# Reading a Minibinder Interface, One Substitution at a Time

The target is an MmpS family membrane protein from Streptomyces, possibly a single domain of it.

Target sequence: MLDTGDDRADKESAVPTAAVTYEVLGEGTADITYRGDGDDDRADTVKNAELPWKKTVDVPLGTAPVISITLGEKGGEASCTLAVRGKHVQRSTASGAYGRSTCTTELSAPEPSAPTEETG

Starting minibinder sequence: SSDKVDLVFKLIKILWRMLDRLAPKNPFEYQIYKIEIENLKDAADKAKDNDEALDKLIDAIIDIIKELRRILNADDDDDDDDDDEDEEEEEED

Co-folded model of the target and the binder:
């Protein structure tokens, strides 16, 4: 019996990604907006998310993972944290009524090569 | 008071105009602020004439206006005026 030559649609179109973990720490609720795993610049939003809250998504390299939190009228305190491939890279804290905070970092685009030696 | 309600909604209109300028330049940040503005508008509806709640809303909205001004200035080089420059095929140097 032979393996037939069924062509698999093996597409190489995927951009490299990094696993990004968003966390929001605190008590109570907060509105959370974050970059999901799409490449279309859409934000994902969770209104009145119960804290603590956590989500991991694959974010394309060359884009910036972003999470923004907003407190309600009661205020309080909440912190966003951002980890890339398991490594914590940023934290920020929102406090007070309608307090806001944003965590973001850079994911370097995959470079095509051609690094230049420098400094001499 | 109803004057503060009017002020809150006027400020929200200002925010929407600023967001319209942000949308083509940074669609993701546009959505972050869009959600915040929608939440602030809903909070304004729930605050009714509660002056304390309205004061908190006004402060929050003004902070967002300040942030958006900084973002729009930082991302905008103000080079929109040279789009009709006579670009000739000059020999490069």
């Amino acid at each position: 019996m032979l393996d037939t030559g069924d062509d698999r649609a093996d597409k190489e179109s995927a951009v490299p990604t990094a696993a990004v973990t968003y966390e929001v720490l605190g008590e109570g609720t907060a509105d959370i907006t974050y970059r999901g795993d799409g490449d279309d610049d859409r934000a994902d939003t969770v209104k009145n998310a119960e804290l603590p809250w956590k989500k991991t998504v694959d974010v394309p390299l060359g884009t910036a993972p972003v999470i923004s939190i907003t407190l309600g009228e009661k205020g309080g305190e909440a912190s966003c944290t951002l980890a890339v491939r398991g490594k914590h890279v940023q934290r920020s804290t929102a406090s007070g009524a309608y307090g806001r905070s944003t965590c973001t970092t850079e994911l370097s685009a995959p470079e095509p090569s051609a690094p230049t030696e420098e400094t001499g | 008071s109803s004057d503060k309600v009017d002020l809150v909604f006027k400020l929200i209109k200002i925010l929407w105009r600023m967001l319209d300028r942000l949308a083509p330049k940074n669609p993701f940040e546009y959505q972050i602020y869009k959600i915040e503005i929608e939440n602030l508008k809903d909070a304004a509806d729930k605050a009714k004439d509660n002056d304390e709640a309205l004061d908190k809303l006004i402060d929050a909205i003004i902070d967002i206006i300040k942030e958006l001004r900084r973002i729009l200035n930082a991302d905008d080089d103000d080079d929109d005026d040279d789009d009709d420059e006579d670009e000739e095929e000059e020999e490069e140097d």

No binding has been measured for anything described here; every structure and every outcome is computed.

## 1. D63→G

The starting design serves as the first template, and this trial replaces D63, on the binder's third helix, with glycine. The substitution is predicted to leave binding about where it was, so the template stands. D63 makes only a slight contact with the target's R100, and G63 makes no steady contact at all. Removing the acidic side chain probably costs little because it was doing little in this model.

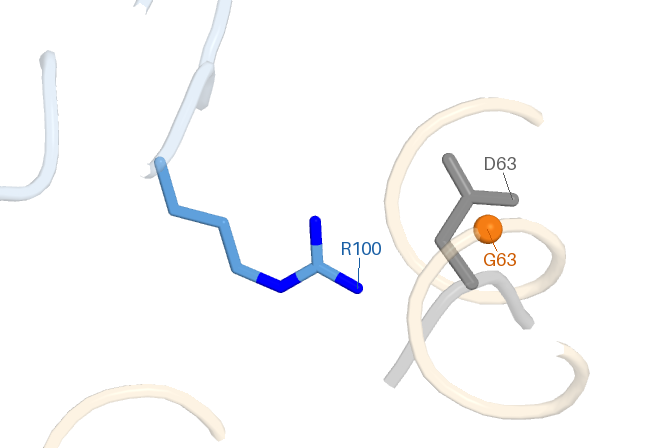
Close-up of D63→G near target residue R100, with the old side chain in gray, the new one in orange and the target in blue. Dashes in these pictures mark polar contacts in a single prediction; a bond that most other predictions lack is treated as absent in the text.

## 2. K56→G

K56, also on helix 3, becomes glycine. This substitution is predicted to strengthen binding, and it enters the template. The lysine lies against A97 and Y98 in a loop of the target; G56 only grazes them. Elsewhere, the binder's I32 gains contact with the target's A43 and A60 gains contact with R100, while P27, F28 and I32 each lose one. Perhaps a long, charged side chain is a poor neighbor for alanine and tyrosine here, and having almost no side chain suits the spot better.

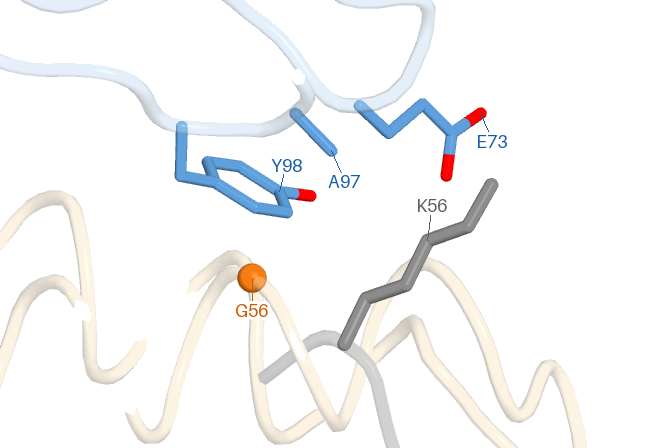
Close-up of K56→G, with target residues E73, A97 and Y98.

## 3. I32→R + I35→L + E36→L

Three neighbors on helix 2 change together. The combination is predicted to weaken binding, and the template is kept. I32 had nonpolar contact with the target's T33 and A43; R32 instead lies against S68 and hydrogen-bonds to T102. L35 still touches T45 and adds D31 and K47. E36 had a hydrogen bond to S68 and a salt bridge with R100, whereas L36 has only packing contacts, with T70 and R100. The loss of that charge pairing may contribute, but the whole pose also shifts, and the trial cannot say which substitution matters most.

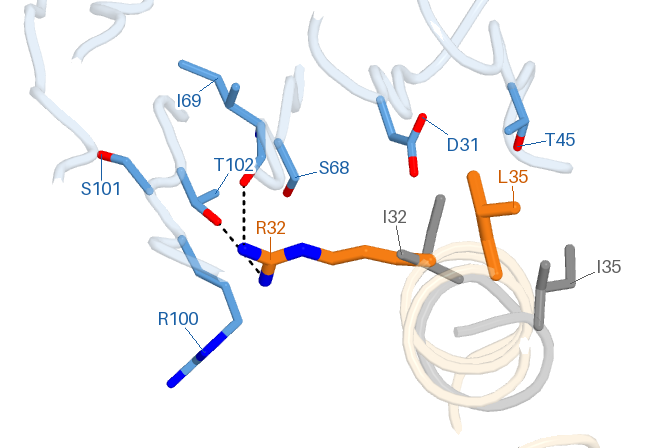
Close-up of I32→R and I35→L, with the old binder laid onto the new pose and target residues D31, T45, S68, I69, R100, S101 and T102.

## 4. A53→K

On helix 3, A53 is exchanged for lysine. Binding is predicted to weaken greatly, so the template does not change. A53 sits lightly beside the target's E73 and Y98, and K53 forms a salt bridge with E73. That looks like a gain, yet other contacts disappear: Q31 with R42, I32 with A43, and the salt bridge between E36 and R100. One possible reading is that the site has little room for a side chain much larger than alanine.

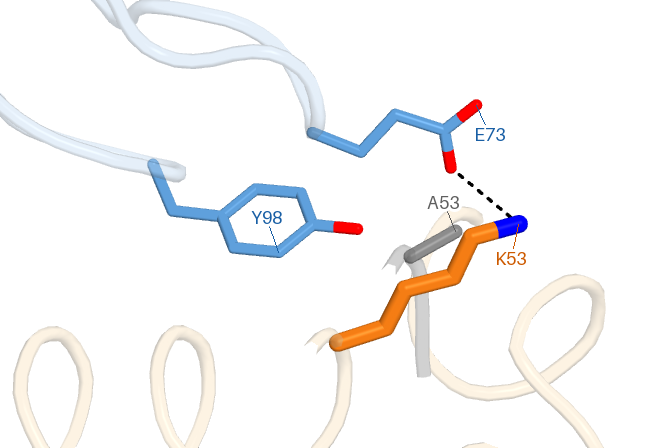
Close-up of A53→K, with target residues E73 and Y98.

## 5. A53→D

The same alanine now becomes aspartate. Again the prediction is a large loss of binding, and the template stays as it is. D53 keeps no steady contact with the target, where A53 had brushed E73 and Y98. The binder also loses I32's contact with A43, A60's contact with R100, and a salt bridge between D63 and R100. Aspartate would bring negative charge toward the target's acidic E73, which may be unfavorable, though lysine's opposite charge did not help either.

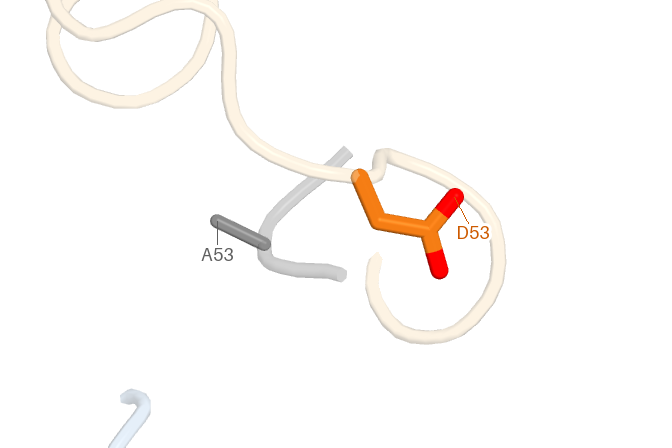
Close-up of A53→D, with the old binder laid onto the new pose; no target residue is close enough to be drawn.

## 6. I35→L + E36→A + A53→I

This trial joins two substitutions on helix 2 to one on helix 3. Together they are predicted to weaken binding by a wide margin, and the template is retained. I35 packs against the target's T45, but L35 only skims T33 and T45. A36 has no steady contact, so both the hydrogen bond to S68 and the salt bridge with R100 are gone. I53 touches Y98 lightly. Alanine's side chain can neither carry charge nor hydrogen-bond, which may explain part of the loss; the shares of the other two remain unknown.

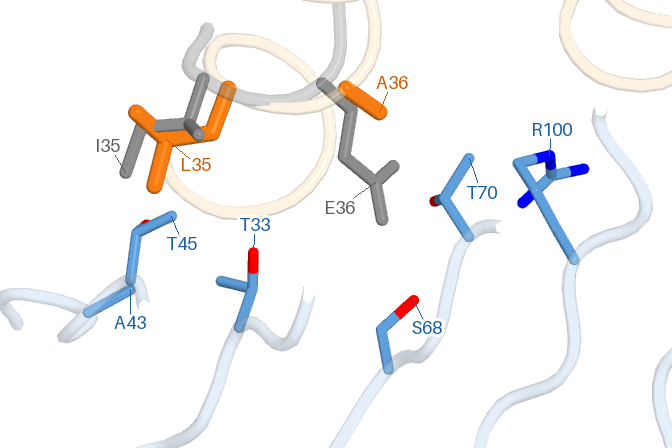
Close-up of I35→L and E36→A, with target residues T33, A43, T45, S68, T70 and R100.

## 7. I64→S

I64, further along helix 3, is replaced by serine. The model predicts much weaker binding, and the template holds. I64 rests against the target's R100; S64 exchanges that packing for a hydrogen bond to the same residue. Q31 and I32, over on helix 2, also lose contacts with R42 and A43. Serine is smaller and polar, so it probably cannot replace the nonpolar surface that isoleucine offers, even with a hydrogen bond in return.

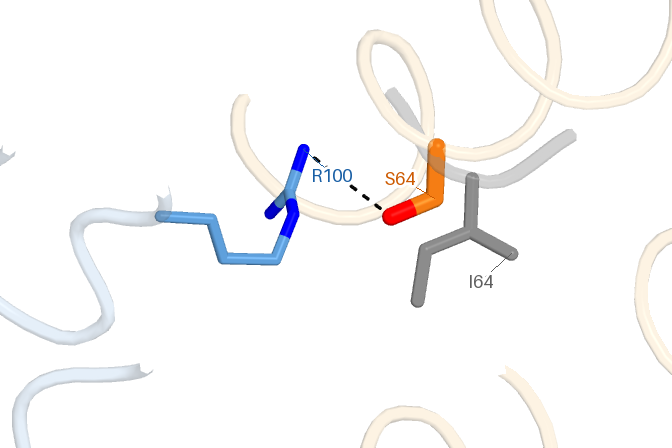
Close-up of I64→S, with target residue R100.

## 8. I62→R

Arginine takes the place of I62 on helix 3. Predicted binding is essentially unchanged, and the template remains. Neither I62 nor R62 has steady contact with the target, and the only difference noted elsewhere is that Q31 no longer packs against R42. A position that does not meet the target can plausibly accept even a large change in size and charge.

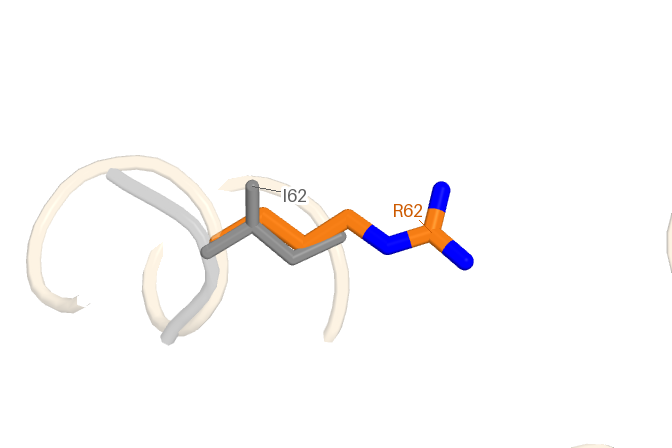
Close-up of I62→R; no target residue is close enough to be drawn.

## 9. E36→Q + E52→K

One acidic residue on helix 2 and another on helix 3 change at once. The pair is predicted to strengthen binding, and both substitutions join the template. E36 had a hydrogen bond to the target's S68 and a salt bridge with R100. Q36 gives up the charge but hydrogen-bonds to both residues. At position 52, the old and new side chains alike only graze A97. Glutamine's polar, neutral side chain seems able to serve this polar patch, though the pair does not show how much each substitution contributes.

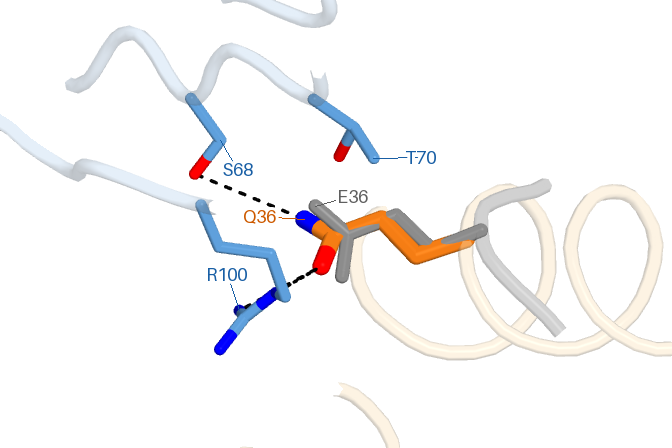
Close-up of E36→Q, with target residues S68, T70 and R100.

## 10. I35→R

Here I35, on helix 2, becomes arginine. The substitution is predicted to weaken binding severely, and it is not carried forward. I35 packs against the target's T33 and T45. R35 keeps T45, picks up D31, and comes close to K47, which has the same charge. The binder's N39 gains a hydrogen bond to D31, but I32 loses its contact with A43. The likely problem is a charged side chain where a nonpolar one had fitted.

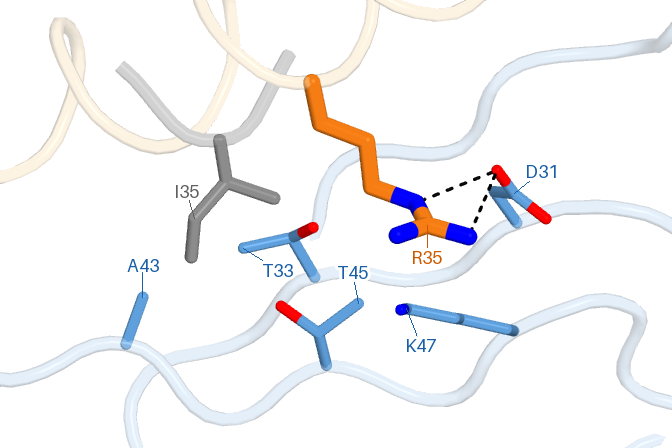
Close-up of I35→R, with target residues D31, T33, A43, T45 and K47.

## 11. I32→M + G56→N + D81→E

These substitutions fall on helix 2, helix 3 and the acidic tail. The trio is predicted to weaken binding greatly, leaving the template in place. M32 packs against the target's T33 and S68, where I32 had T33 and A43. N56 makes fuller contact with A97 and Y98 than G56 did, and position 81 has no steady contact before or after. More contact at position 56 evidently does not rescue the design, and the contacts do not reveal which change is responsible.

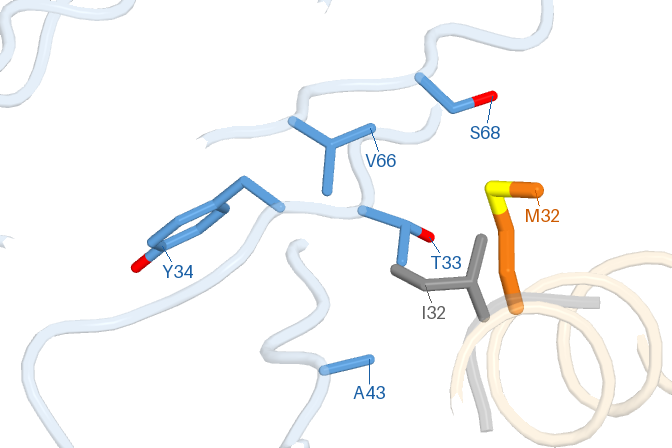
Close-up of I32→M, with target residues T33, Y34, A43, V66 and S68.

## 12. I32→M

The methionine is now tried alone on the same template. By itself it is predicted to strengthen binding, and it becomes part of the template. M32 leaves T33 and A43 and packs against the target's V66. P27 gains contact with D41, while Q31 loses a hydrogen bond to that residue's backbone. Methionine is nonpolar and flexible, which may suit the nonpolar valine. The comparison also indicates that the previous loss comes from G56→N, D81→E or their combination with M32, not from methionine alone.

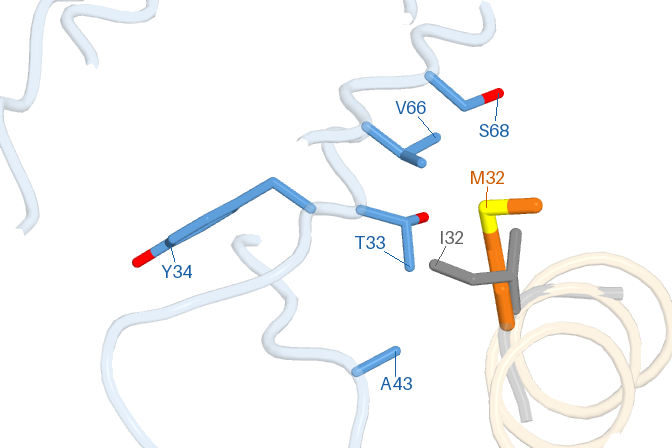
Close-up of I32→M as a single substitution, with target residues T33, Y34, A43, V66 and S68.

## 13. N39→D

N39, on helix 2, becomes aspartate. Weaker binding is predicted, and the template is unaltered. N39 lightly touches the target's D31 and K47. D39 forms a salt bridge with K47 but also sits near D31, which carries the same negative charge. E67 gains a hydrogen bond to T102, while I35 loses its packing on T45. The repulsion from D31 may offset what the salt bridge offers.

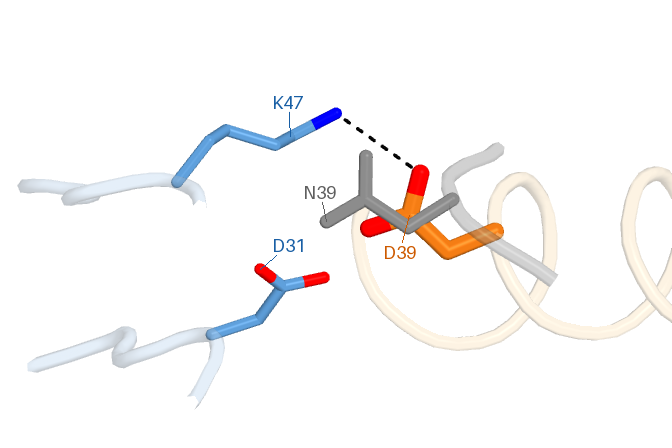
Close-up of N39→D, with target residues D31 and K47.

## 14. I35→R + A53→K

Two substitutions seen earlier are combined on the current template. The pair is predicted to weaken binding heavily, so the template persists. I35 packs against the target's T33, A43 and T45, but R35 retains only T45. A53 packs on E73, and K53 forms a salt bridge with it. As before, that salt bridge does not bring a better prediction. The loss of nonpolar contact at position 35 is a plausible factor, and the result agrees with each substitution's outcome alone.

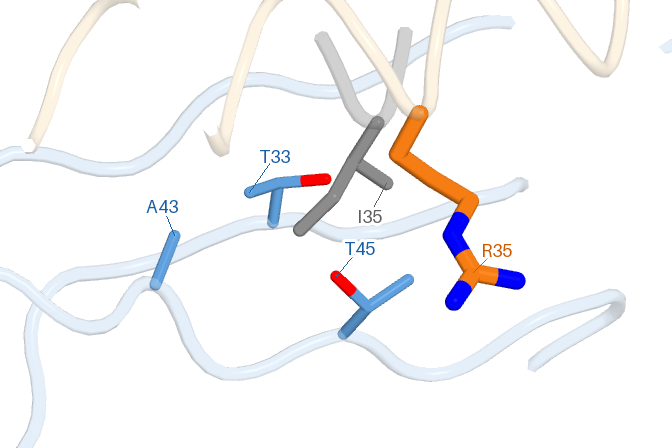
Close-up of I35→R, with target residues T33, A43 and T45.

## 15. E29→Y + Q31→D + A44→T

Three helix 2 positions change together. Their combination is predicted to strengthen binding, and all three enter the template. E29 had no steady contact; Y29 packs against the target's V66. Q31 only grazed D41, R42 and A43, whereas D31 of the binder packs on R42 and hydrogen-bonds to the backbone of A43. Position 44 stays out of contact. M32 also gains A43, and E67 gains a hydrogen bond to T102. An acidic side chain beside the basic R42 is a sensible match, but the credit cannot be divided among the three.

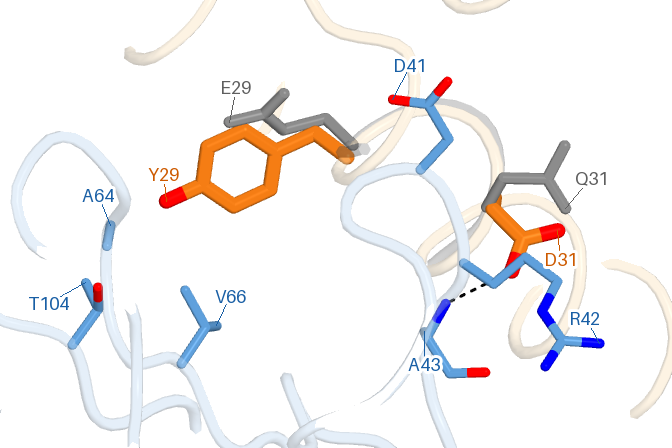
Close-up of Q31→D and E29→Y, with target residues D41, R42, A43, A64, V66 and T104.

## 16. P27→D + F28→Q + K52→E

The last trial alters two neighbors on helix 2 and one residue on helix 3. It is predicted to weaken binding greatly, and the template is kept. P27 packs against the target's D41, which D27 hardly touches. F28 spans Y34, R35, R42, A43 and V66; Q28 keeps only R35 and adds a hydrogen bond to the backbone of A64. E52 loses the faint contact with A97. Giving up a large aromatic side chain probably hurts, though the other two changes may share the blame.

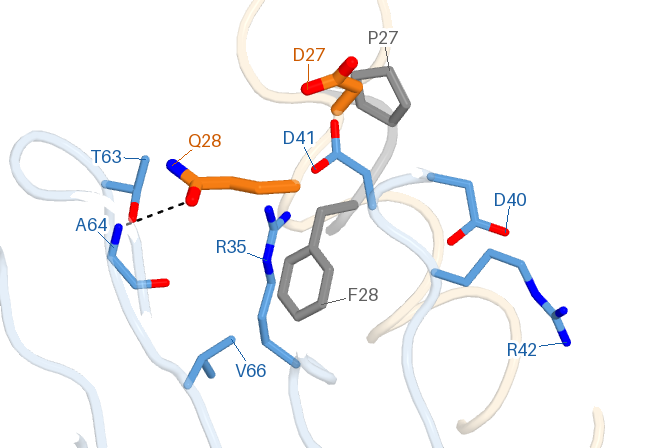
Close-up of F28→Q and P27→D, with target residues R35, D40, D41, R42, T63, A64 and V66.

## The final design

The best design overall is the template formed in trial 15. It differs from the start by E29→Y, Q31→D, I32→M, E36→Q, A44→T, E52→K and K56→G, and its binding is predicted to be much stronger than the starting design's.

Final minibinder sequence: SSDKVDLVFKLIKILWRMLDRLAPKNPFYYDMYKIQIENLKDATDKAKDNDKALDGLIDAIIDIIKELRRILNADDDDDDDDDDEDEEEEEED

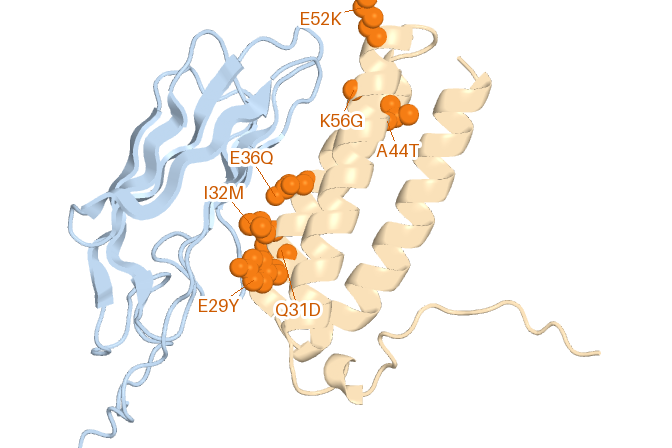
The whole final complex, with the target in pale blue, the binder in pale orange and the side chains that differ from the start as orange spheres.

## What this target wants from a binder

The predictions favor a nonpolar face on helix 2. F28 covers the target's Y34, A43 and V66 and the neighboring arginines, and it is best kept aromatic, though its loss was tested only alongside other changes. Position 32 favors methionine over isoleucine. Position 35 favors isoleucine: arginine fails alone, while leucine appears only in losing combinations.

Around that face, polar groups need to match their surroundings. Glutamine at 36 reaches T33, S68 and R100 in the final model, and aspartate at 31 suits R42, but both arrived with other substitutions. Asparagine at 39 is preferred to aspartate, which sits too near the target's D31.

On helix 3, the predictions favor isoleucine at 64, against R100, and small residues at 53 and 56. At 53, lysine and aspartate each bring a large predicted loss, even when lysine pairs with E73. At 56, glycine improves on lysine. L57, A60 and E67 also contact the target in the final model, but were never varied. Position 62, away from the target, tolerates change.

The main things to avoid are charge at 35, bulk or charge at 53, and a small polar residue at 64. A new salt bridge or hydrogen bond is no guarantee of a better prediction if it costs a well-fitted nonpolar contact.